Antibody Fv variants against ribosomal protein uL23

The target is large ribosomal subunit protein uL23 from Methanothermobacter thermautotrophicus.

Target sequence: MDPYAVIMKPHVTEKSMNLIDQNNELAFVVMRKSTKKDVRRAFEELFAVKVERVNTQVTPRGQKIAYIKLAKEHSAEDIAVKLGVF

Starting Fv, numbered sequentially along each chain: VH: EVQLVQSGAEVKKPGASVKVSCKASGYTFIDYHLHWVRQAPGQGLEWIGGIFPGFDITKYRQKFQGRVTMTADTSTSTVYMELSSLRSEDTAVYYCARETMGYSGSRFLSWIDVWGQGTLVTVSS VL: DVQVTQSPSSLSASVGDRVTITCRSSQSIDDSTGNSGLSWYLHKPGKAPQLLIYEVSKLASGVPDRFSGSGSGTDFTLTISSLQPEDFATYYCMQAYRGKFTFGQGTKVEIK

Predicted structure:
């Protein structure tokens, strides 16, 4: 499965930007039918990192948001810099 | 071989818009940022903005915010830069440029490793 | 935003001269979160710019070893140890910071 089909775009809010600095965690809009396992696999493939955990929620408007915490040896801030989301 | 091939020269009147294309080849298009940099006659290099085609993320220099739009077509591996409300001071050579990154310990460092050949845009009455 | 100032804006030199160009950034790049690397480019009229130095001091592929880069913090230098005829050009430093690029204003190296 194409990793870009699963990991669709950054989810940028004040909360998600704070999670980068405070919890080594990034937020993305993901494919609605994807599982946490699909998200982990796709994200690890895209960025060559290890993911500690994935939590997902569905918004009232039907978007699925994944909250992706990286393992300690990787930096969510560096991924944000790579993507240009600052 | 990585290549960036730009569209041809344009002559425009003040107030018009111009759209310059940059076709990429020789690498995975959606994995790299592309930037636009211009040089007006007698001036230095000036960064305009960039796009990450993989997530369609754009970032523009504040001076161009509201006048520039960058888009990507992943099916043709082509980035476009459109500049509107043209003025004579927008006369310049416009370059597309690929950002590459190196991993240094715990973070990415970046520079430009490949440039397009340049597109002359002339704005005159 | 980061601001970058080059010095001098132009210089005249002869083949064989040692040339030094400086670049000063408004923000330090030495800390682990701010160091996005400083790079140097050569630009001749009618040609695309060319990468010379990346990550402050690393030579790009195919660049002669008469070019060297150094510096830290806010102050960086490009040195050409023995100027050659093909080195008469305009040189730019560039700093990347948080996805934005800032070029110095350029240094034109002219034949004396």
């Amino acid at each position: 499965m194409d990793p870009y089909a699963v990991i669709m775009k950054p989810h940028v809010t004040e909360k998600s930007m704070n999670l980068i600095d405070q919890n080594n965690e990034l937020a993305f809009v993901v494919m609605r039918k994807s599982t946490k396992k699909d998200v982990r696999r796709a994200f690890e493939e895209l960025f060559a990192v290890k993911v500690e955990r994935v939590n997902t929620q569905v918004t009232p408007r039907g978007q699925k948001i994944a909250y992706i915490k990286l393992a300690k040896e990787h930096s969510a801030e560096d991924i944000a810099v790579k993507l240009g989301v600052f | 071989e990585v290549q960036l091939v730009q569209s041809g020269a344009e002559v425009k009147k003040p107030g018009a818009s111009v759209k310059v294309s940059c076709k990429a080849s020789g690498y995975t298009f959606i994995d790299y940022h592309l930037h636009w940099v211009r040089q007006a006659p007698g001036q230095g290099l000036e960064w305009i903005g960039g796009i990450f085609p993989g997530f369609d993320i754009t970032k523009y220099r504040q001076k161009f915010q509201g006048r520039v739009t960058m888009t990507a077509d992943t099916s043709t591996s082509t980035v476009y830069m459109e500049l509107s409300s043209l003025r004579s001071e927008d006369t310049a050579v416009y370059y597309c440029a690929r950002e590459t990154m190196g991993y240094s310990g715990s973070r990415f460092l970046s520079w430009i490793d490949v440039w397009g050949q340049g597109t002359l845009v002339t704005v005159s009455s | 935003d980061v601001q970058v100032t080059q010095s001098p804006s132009s210089l005249s030199a002869s083949v064989g001269d040692r040339v030094t160009i400086t670049c000063r950034s408004s923000q330090s790049i030495d800390d682990s979160t701010g160091n996005s690397g400083l790079s140097w480019y050569l630009h001749k009229p009618g040609k695309a710019p060319q990468l010379l130095i990346y990550e402050v001091s690393k030579l790009a592929s195919g660049v002669p070893d008469r070019f060297s880069g150094s510096g830290s913090g806010t102050d960086f230098t490009l040195t050409i140890s023995s100027l050659q005829p093909e080195d008469f050009a305009t040189y730019y430093c560039m700093q990347a910071y948080r996805g934005k690029f800032t070029f110095g204003q350029g240094t034109k190296v002219e034949i004396k």

All structures and outcomes here are computed predictions, with no experiment behind them.

Trial 1. VH Met101 to Arg, in CDR-H3, is predicted to be severely damaging. The methionine lies against target Lys82, whereas the arginine variant cannot be placed reliably on the target. A positive charge beside that lysine probably brings repulsion where there was nonpolar contact. The starting design remains the parent sequence.

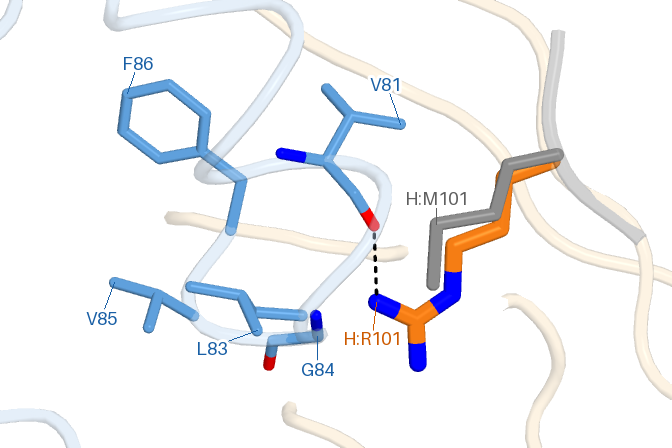
VH Met101 to Arg near target Val81 and Leu83 to Phe86, with the old binder laid onto the new pose, the old side chain gray, the new one orange and target residues blue. Here and below, any dashes link polar atoms that lie close in one sampled model; only those that persist from model to model count as bonds in the text.

Trial 2. VH Ile30 to Tyr, in CDR-H1, comes out behind in the prediction. Isoleucine rests against Tyr4, in a target helix, and hydrogen bonds to it through the backbone. The variant has no dependable pose, so crowding by the larger ring is only a possible explanation. Isoleucine stays.

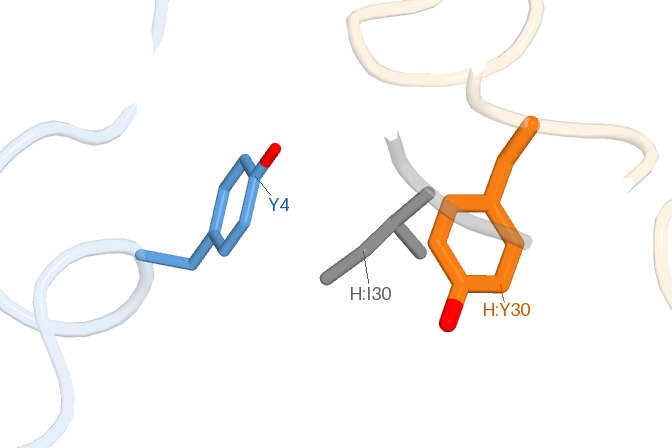
VH Ile30 to Tyr beside target Tyr4.

Trial 3. VH Phe108 to Asp, in CDR-H3, is predicted to be tolerated, with no gain. The ring's packing against target Asp78 and Lys82 disappears, as do hydrogen bonds from VH Lys59 to the target backbone. Meanwhile VH Glu99 forms a salt bridge with target Lys82, which may help offset those losses. The mutation is not kept.

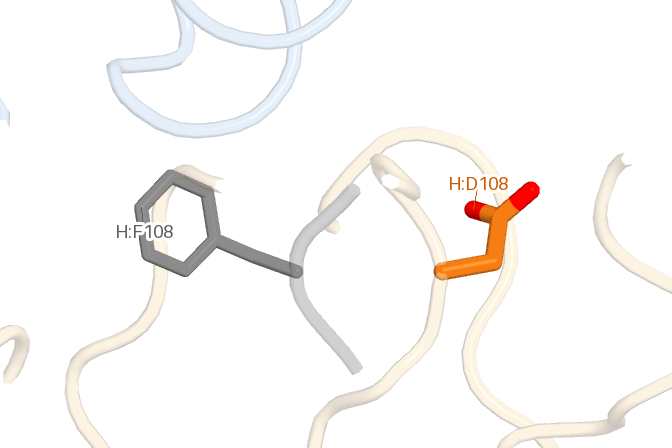
VH Phe108 to Asp, with the old binder laid onto the new pose and no target residue close enough to draw.

Trial 4. VH Phe108 to Trp comes out level with the parent sequence. The larger ring meets target Val81 in place of Asp78 and Lys82, while VH Ile30 and VH Asp31 lose their hydrogen bonds to target Tyr4. Extra aromatic surface seems to relocate the contact without improving it, and phenylalanine remains.

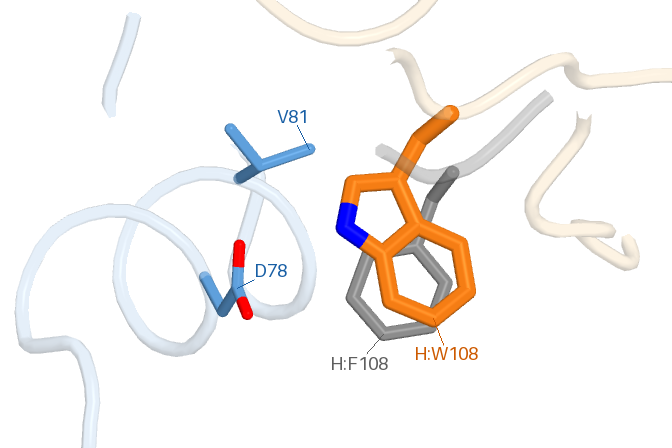
VH Phe108 to Trp near target Asp78 and Val81, with the old binder overlaid on the new pose.

Trial 5. VH Phe108 to Leu is predicted to be slightly advantageous. Leucine keeps the contacts with target Asp78 and Lys82 and adds Val81 on the same helix. VH Met101 and VL Asn35 also reach that valine, and the VL Gly34 backbone hydrogen bonds to target Glu77, although the CDR-H1 hydrogen bonds to target Tyr4 are lost. A compact aliphatic side chain may let neighboring loops settle closer. The mutation enters the parent sequence.

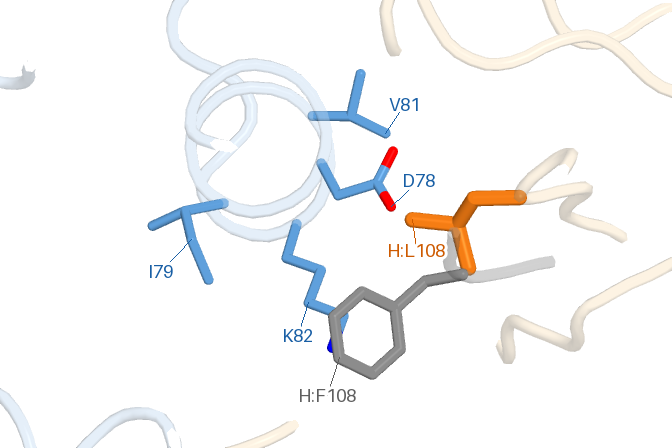
VH Phe108 to Leu with target Asp78, Ile79, Val81 and Lys82.

Trial 6. With VH Met101 to Ile, the design falls far behind in the prediction. Methionine now touches target Val81 and Lys82, and its replacement leaves no trustworthy model of the complex. Since both arginine and the nonpolar isoleucine fare badly, methionine's flexible, unbranched shape probably matters along with its neutrality. It is retained.

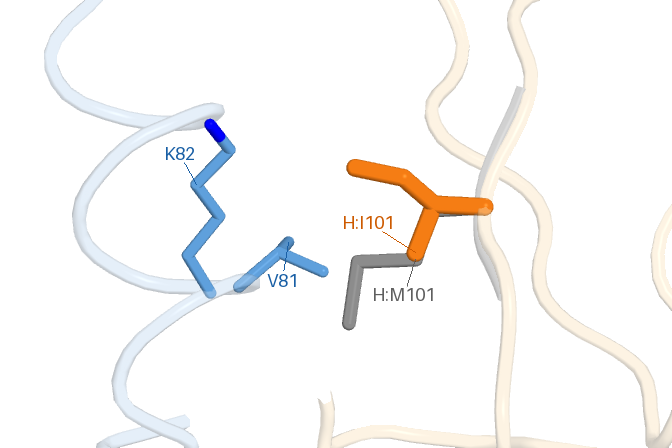
VH Met101 to Ile near target Val81 and Lys82, with the old binder overlaid on the new pose.

Trial 7. VH Ile57 to Lys in CDR-H2, combined with VL Gly34 to Arg and VL Asn35 to Leu in CDR-L1, is predicted to be severely damaging. In the parent sequence, the isoleucine covers target Pro10 and Leu83, the glycine backbone bonds to target Glu77, and the asparagine meets target Val81. The variant's placement is uncertain. Lysine on a nonpolar patch could be costly, but no single mutation can be blamed, and none is kept.

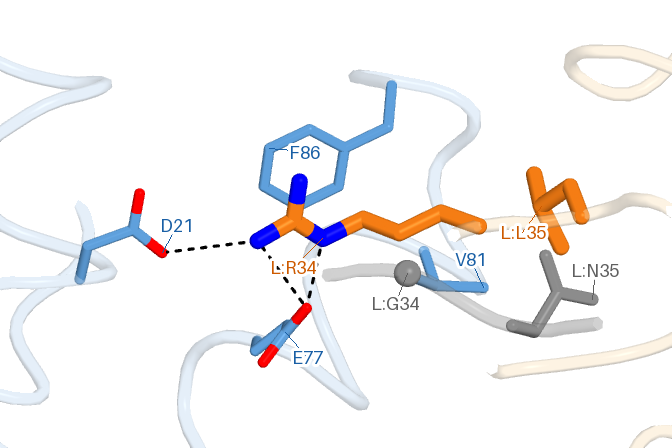
VL Gly34 to Arg and VL Asn35 to Leu with target Asp21, Glu77, Val81 and Phe86.

Trial 8. Together, VH Ile30 to Asn and VH His33 to Trp in CDR-H1 and VL Arg98 to Gly in CDR-L3 come out behind in the prediction. The original residues respectively touch target Tyr4, hydrogen bond to the backbone of target Lys82 and lie against the target's terminal Phe86. No convincing pose emerges to show which change matters, and the set is dropped.

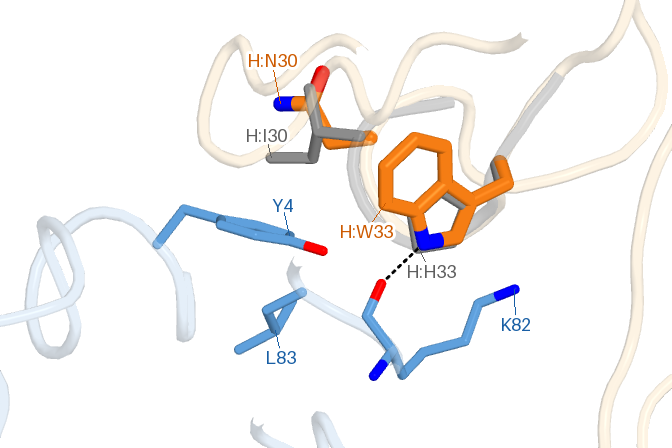
VH His33 to Trp and VH Ile30 to Asn near target Tyr4, Lys82 and Leu83, with the old binder overlaid on the new pose.

Trial 9. VL Thr33 to Lys, in CDR-L1, leaves the prediction essentially unchanged. Threonine only grazes target Glu77, while lysine forms a salt bridge with target Asp21. Packing is lost elsewhere, including that of VH Phe55 with target Pro10. The new charge pair may do no more than compensate, and it is not carried forward.

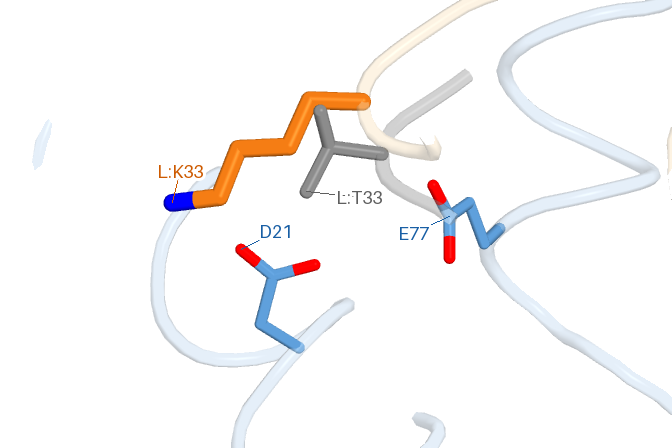
VL Thr33 to Lys with target Asp21 and Glu77.

Trial 10. VH Leu108 to Tyr is predicted to be tolerated, without benefit. Tyrosine keeps contact with target Asp78 but gives up Val81 and Lys82, while the CDR-H1 hydrogen bonds to target Tyr4 return. This position appears permissive, with quite different side chains trading one set of contacts for another. Leucine stays.

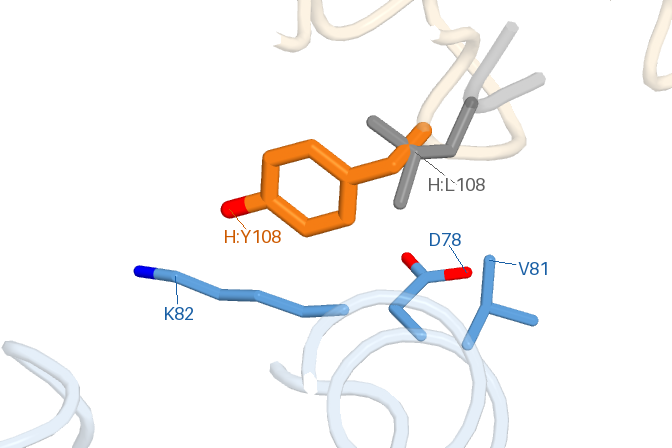
VH Leu108 to Tyr with target Asp78, Val81 and Lys82.

Trial 11. VL Arg98 to Phe is predicted to be damaging. Arginine lies against target Phe86, and although an aromatic partner might seem to suit that ring, the variant finds no reliable pose. The contacts do not explain the result, and the parent sequence stands.

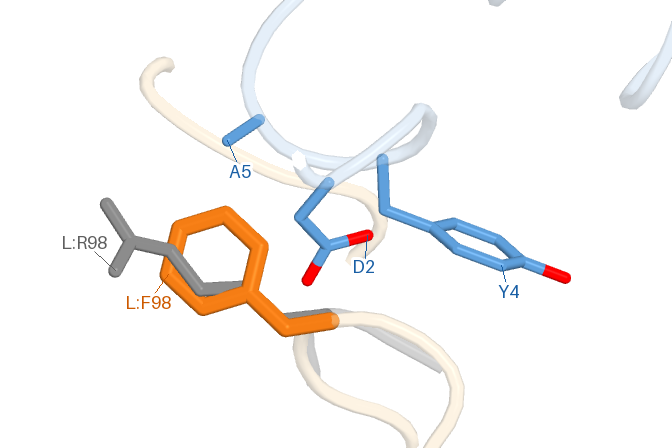
VL Arg98 to Phe near target Asp2, Tyr4 and Ala5, with the old binder overlaid on the new pose.

Trial 12. The combination of VH His33 to Met, VH Ile57 to Ser and VL Asn35 to Trp comes out far behind in the prediction. Methionine cannot reproduce histidine's hydrogen bond to the target Lys82 backbone, serine offers little surface to target Pro10 and Leu83, and tryptophan adds bulk by target Val81. Any of these could contribute, but the modelled complex is too uncertain to tell. All are discarded.

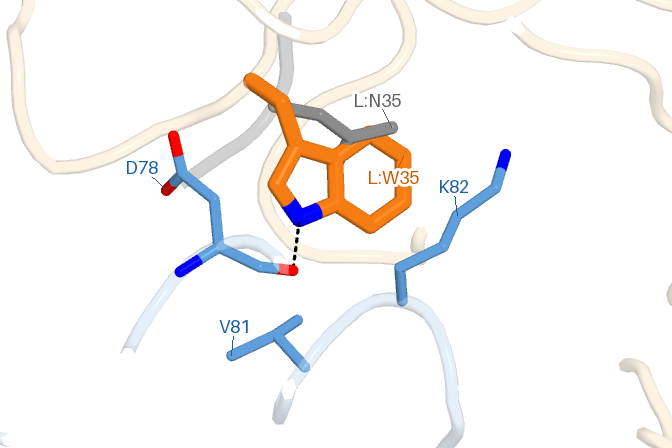
VL Asn35 to Trp near target Asp78, Val81 and Lys82, with the old binder overlaid on the new pose.

Trial 13. VH Gly54 to Met, in CDR-H2, comes out ahead in the prediction. Glycine scarcely reaches target Tyr4, whereas methionine packs against it, taking over a contact from neighboring VH Phe55. A long, pliable nonpolar side chain plausibly fills space beside the ring that glycine leaves empty. The mutation joins the parent sequence.

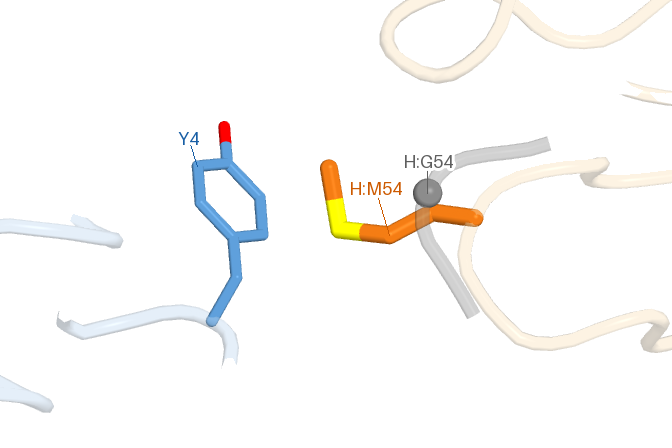
VH Gly54 to Met beside target Tyr4.

Trial 14. VH His33 to Phe, VH Met54 to Gly and VL Arg98 to Gly are jointly predicted to be severely damaging. The pose shifts, and phenylalanine lies against target Lys82 and Leu83 without histidine's hydrogen bond. VH Gly54 only brushes target Tyr4, and VL Gly98 gives up arginine's packing with target Phe86 and its salt bridge to target Glu77. Undoing the methionine probably contributes, though this trial cannot apportion the loss. The set is rejected.

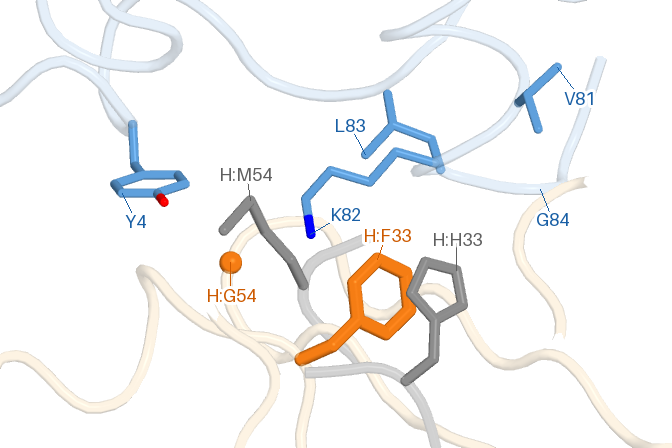
VH His33 to Phe and VH Met54 to Gly with target Tyr4, Val81, Lys82, Leu83 and Gly84.

Trial 15. VL Gly37 to Asp in CDR-L1, with VL Ala96 to Ser and VL Arg98 to Gly in CDR-L3, is predicted to be advantageous. Neither VL Gly37 nor VL Ala96 has a lasting target contact, but the new aspartate forms a salt bridge with target Lys82, which the serine just brushes. The arginine's contacts with target Glu77 and Phe86 go. The pose shifts, adding hydrogen bonds from VH Asp31 to target Tyr4 and from VH Tyr103 to the backbone of target Phe47. Pairing the lysine's charge is a plausible benefit, but no variant isolates it. All three mutations enter the parent sequence.

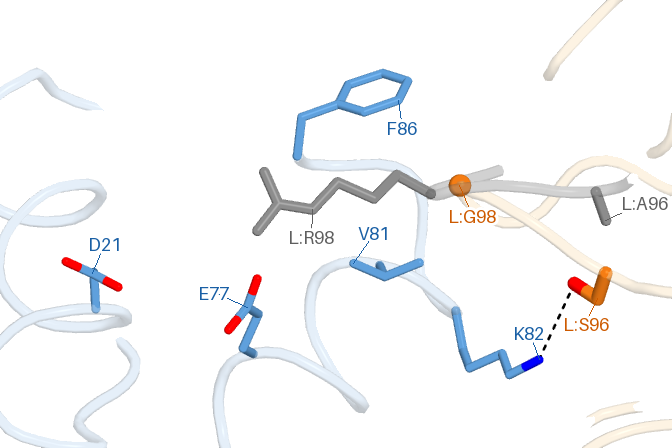
VL Arg98 to Gly and VL Ala96 to Ser with target Asp21, Glu77, Val81, Lys82 and Phe86.

Trial 16. On its own, VH Ile30 to Asn puts the design far behind in the prediction. Isoleucine's packing against target Tyr4 dwindles to a marginal touch, and VH Leu108 stops packing against target Asp78. Taken with the tyrosine result, this suggests a need for a medium-sized aliphatic side chain, although the contact changes seem modest for so large a drop. Isoleucine is retained.

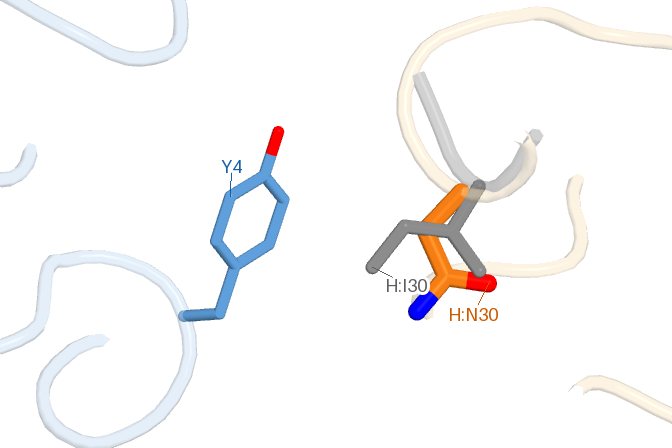
VH Ile30 to Asn beside target Tyr4.

Trial 17. VL Gly99 to Ser, in CDR-L3, is predicted to be severely damaging. Glycine hardly meets target Val81, while serine hydrogen bonds to the backbone of target Lys82, and VH Glu99 gains a salt bridge to that lysine. However, VH Ile57 leaves target Pro10, VH Tyr103 leaves target Val49, and VH Leu108 loses its backbone hydrogen bond to target Asp78. Accommodating even a small side chain here may disturb the wider fit. Glycine stays.

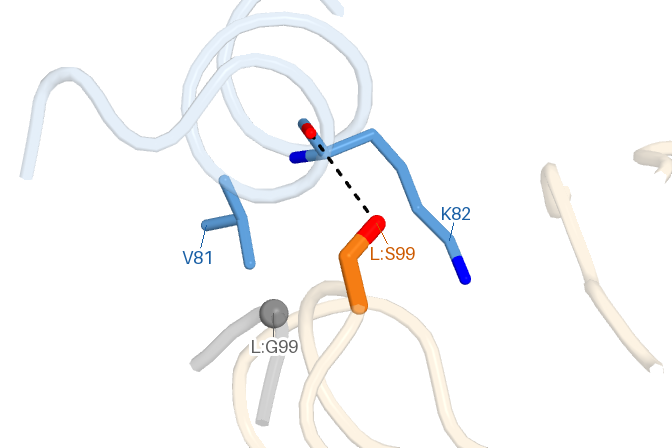
VL Gly99 to Ser with target Val81 and Lys82.

Trial 18. Reverting VH Met54 to Gly comes out far behind in the prediction. Methionine now spans target Tyr4 and Leu46, and without it the Fv has no well-defined placement. This single reversal agrees with trial 13 and supports the inference that filling this space steadies the interface. Methionine is kept.

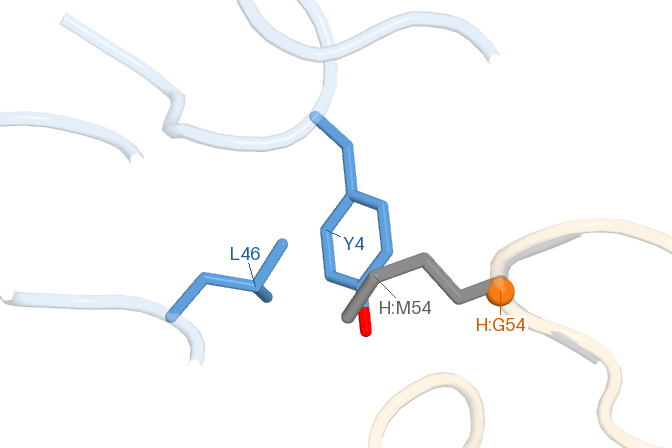
VH Met54 to Gly with target Tyr4 and Leu46.

Trial 19. VH Ile57 to Val is predicted to be tolerated, finishing about level with the parent sequence. The shorter side chain keeps target Gly84 but no longer reaches Pro10 or Leu83. New contacts of VH His33 with target Leu83 and of VH Met54 with target Phe47 may make up the difference. The mutation is not adopted.

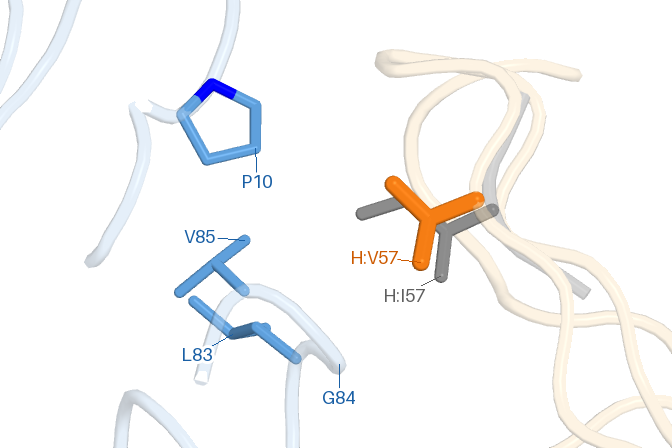
VH Ile57 to Val with target Pro10, Leu83, Gly84 and Val85.

The best design overall is the parent sequence from trial 15: VH: EVQLVQSGAEVKKPGASVKVSCKASGYTFIDYHLHWVRQAPGQGLEWIGGIFPMFDITKYRQKFQGRVTMTADTSTSTVYMELSSLRSEDTAVYYCARETMGYSGSRLLSWIDVWGQGTLVTVSS VL: DVQVTQSPSSLSASVGDRVTITCRSSQSIDDSTGNSDLSWYLHKPGKAPQLLIYEVSKLASGVPDRFSGSGSGTDFTLTISSLQPEDFATYYCMQSYGGKFTFGQGTKVEIK

It carries VH Gly54 to Met, VH Phe108 to Leu, VL Gly37 to Asp, VL Ala96 to Ser and VL Arg98 to Gly. It comes out far ahead of the start in the prediction, with moderate confidence in the modelled interface.

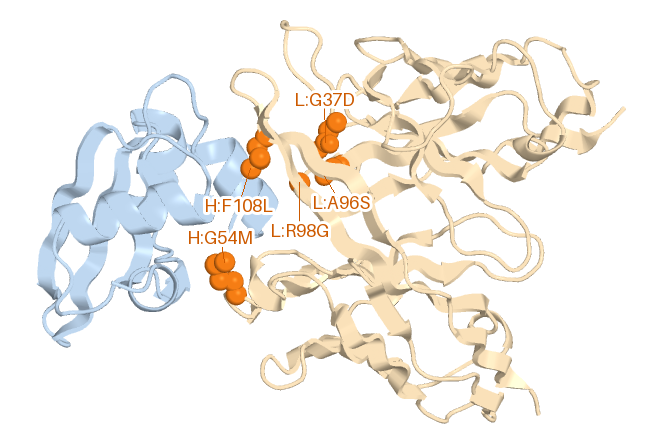
The whole final complex, with the target pale blue, the binder pale orange and side chains that differ from the start as orange spheres.

Against this target, the predictions favor nonpolar side chains around target Tyr4, supplied by VH Ile30 and VH Met54, with a hydrogen bond from VH Asp31. Beside them, VH Phe55 covers target Ile7 to Pro10, Phe28 and Phe47, and shares target Leu83 with VH Phe52 and VH Ile57, while VH Tyr103 meets target Phe47 to Val49. These aromatic binder residues are never varied, so their importance is inferred from contacts alone. Valine is an acceptable alternative at VH 57.

Along the target helix from Asp78 to Leu83, the favored design combines packing with complementary charge. Target Lys82 receives flexible VH Met101, acidic VL Asp37 and a hydrogen bond to its backbone from VH His33, while VH Arg107 pairs with target Asp78. The VL mutations are supported only as a group. VH 108 accepts varied side chains, with leucine slightly ahead of phenylalanine.

The predictions argue against arginine or isoleucine at VH 101, tyrosine or asparagine at VH 30, glycine at VH 54, phenylalanine at VL 98 and serine at VL 99. They also caution against valuing an added salt bridge or hydrogen bond without checking what packing is lost elsewhere.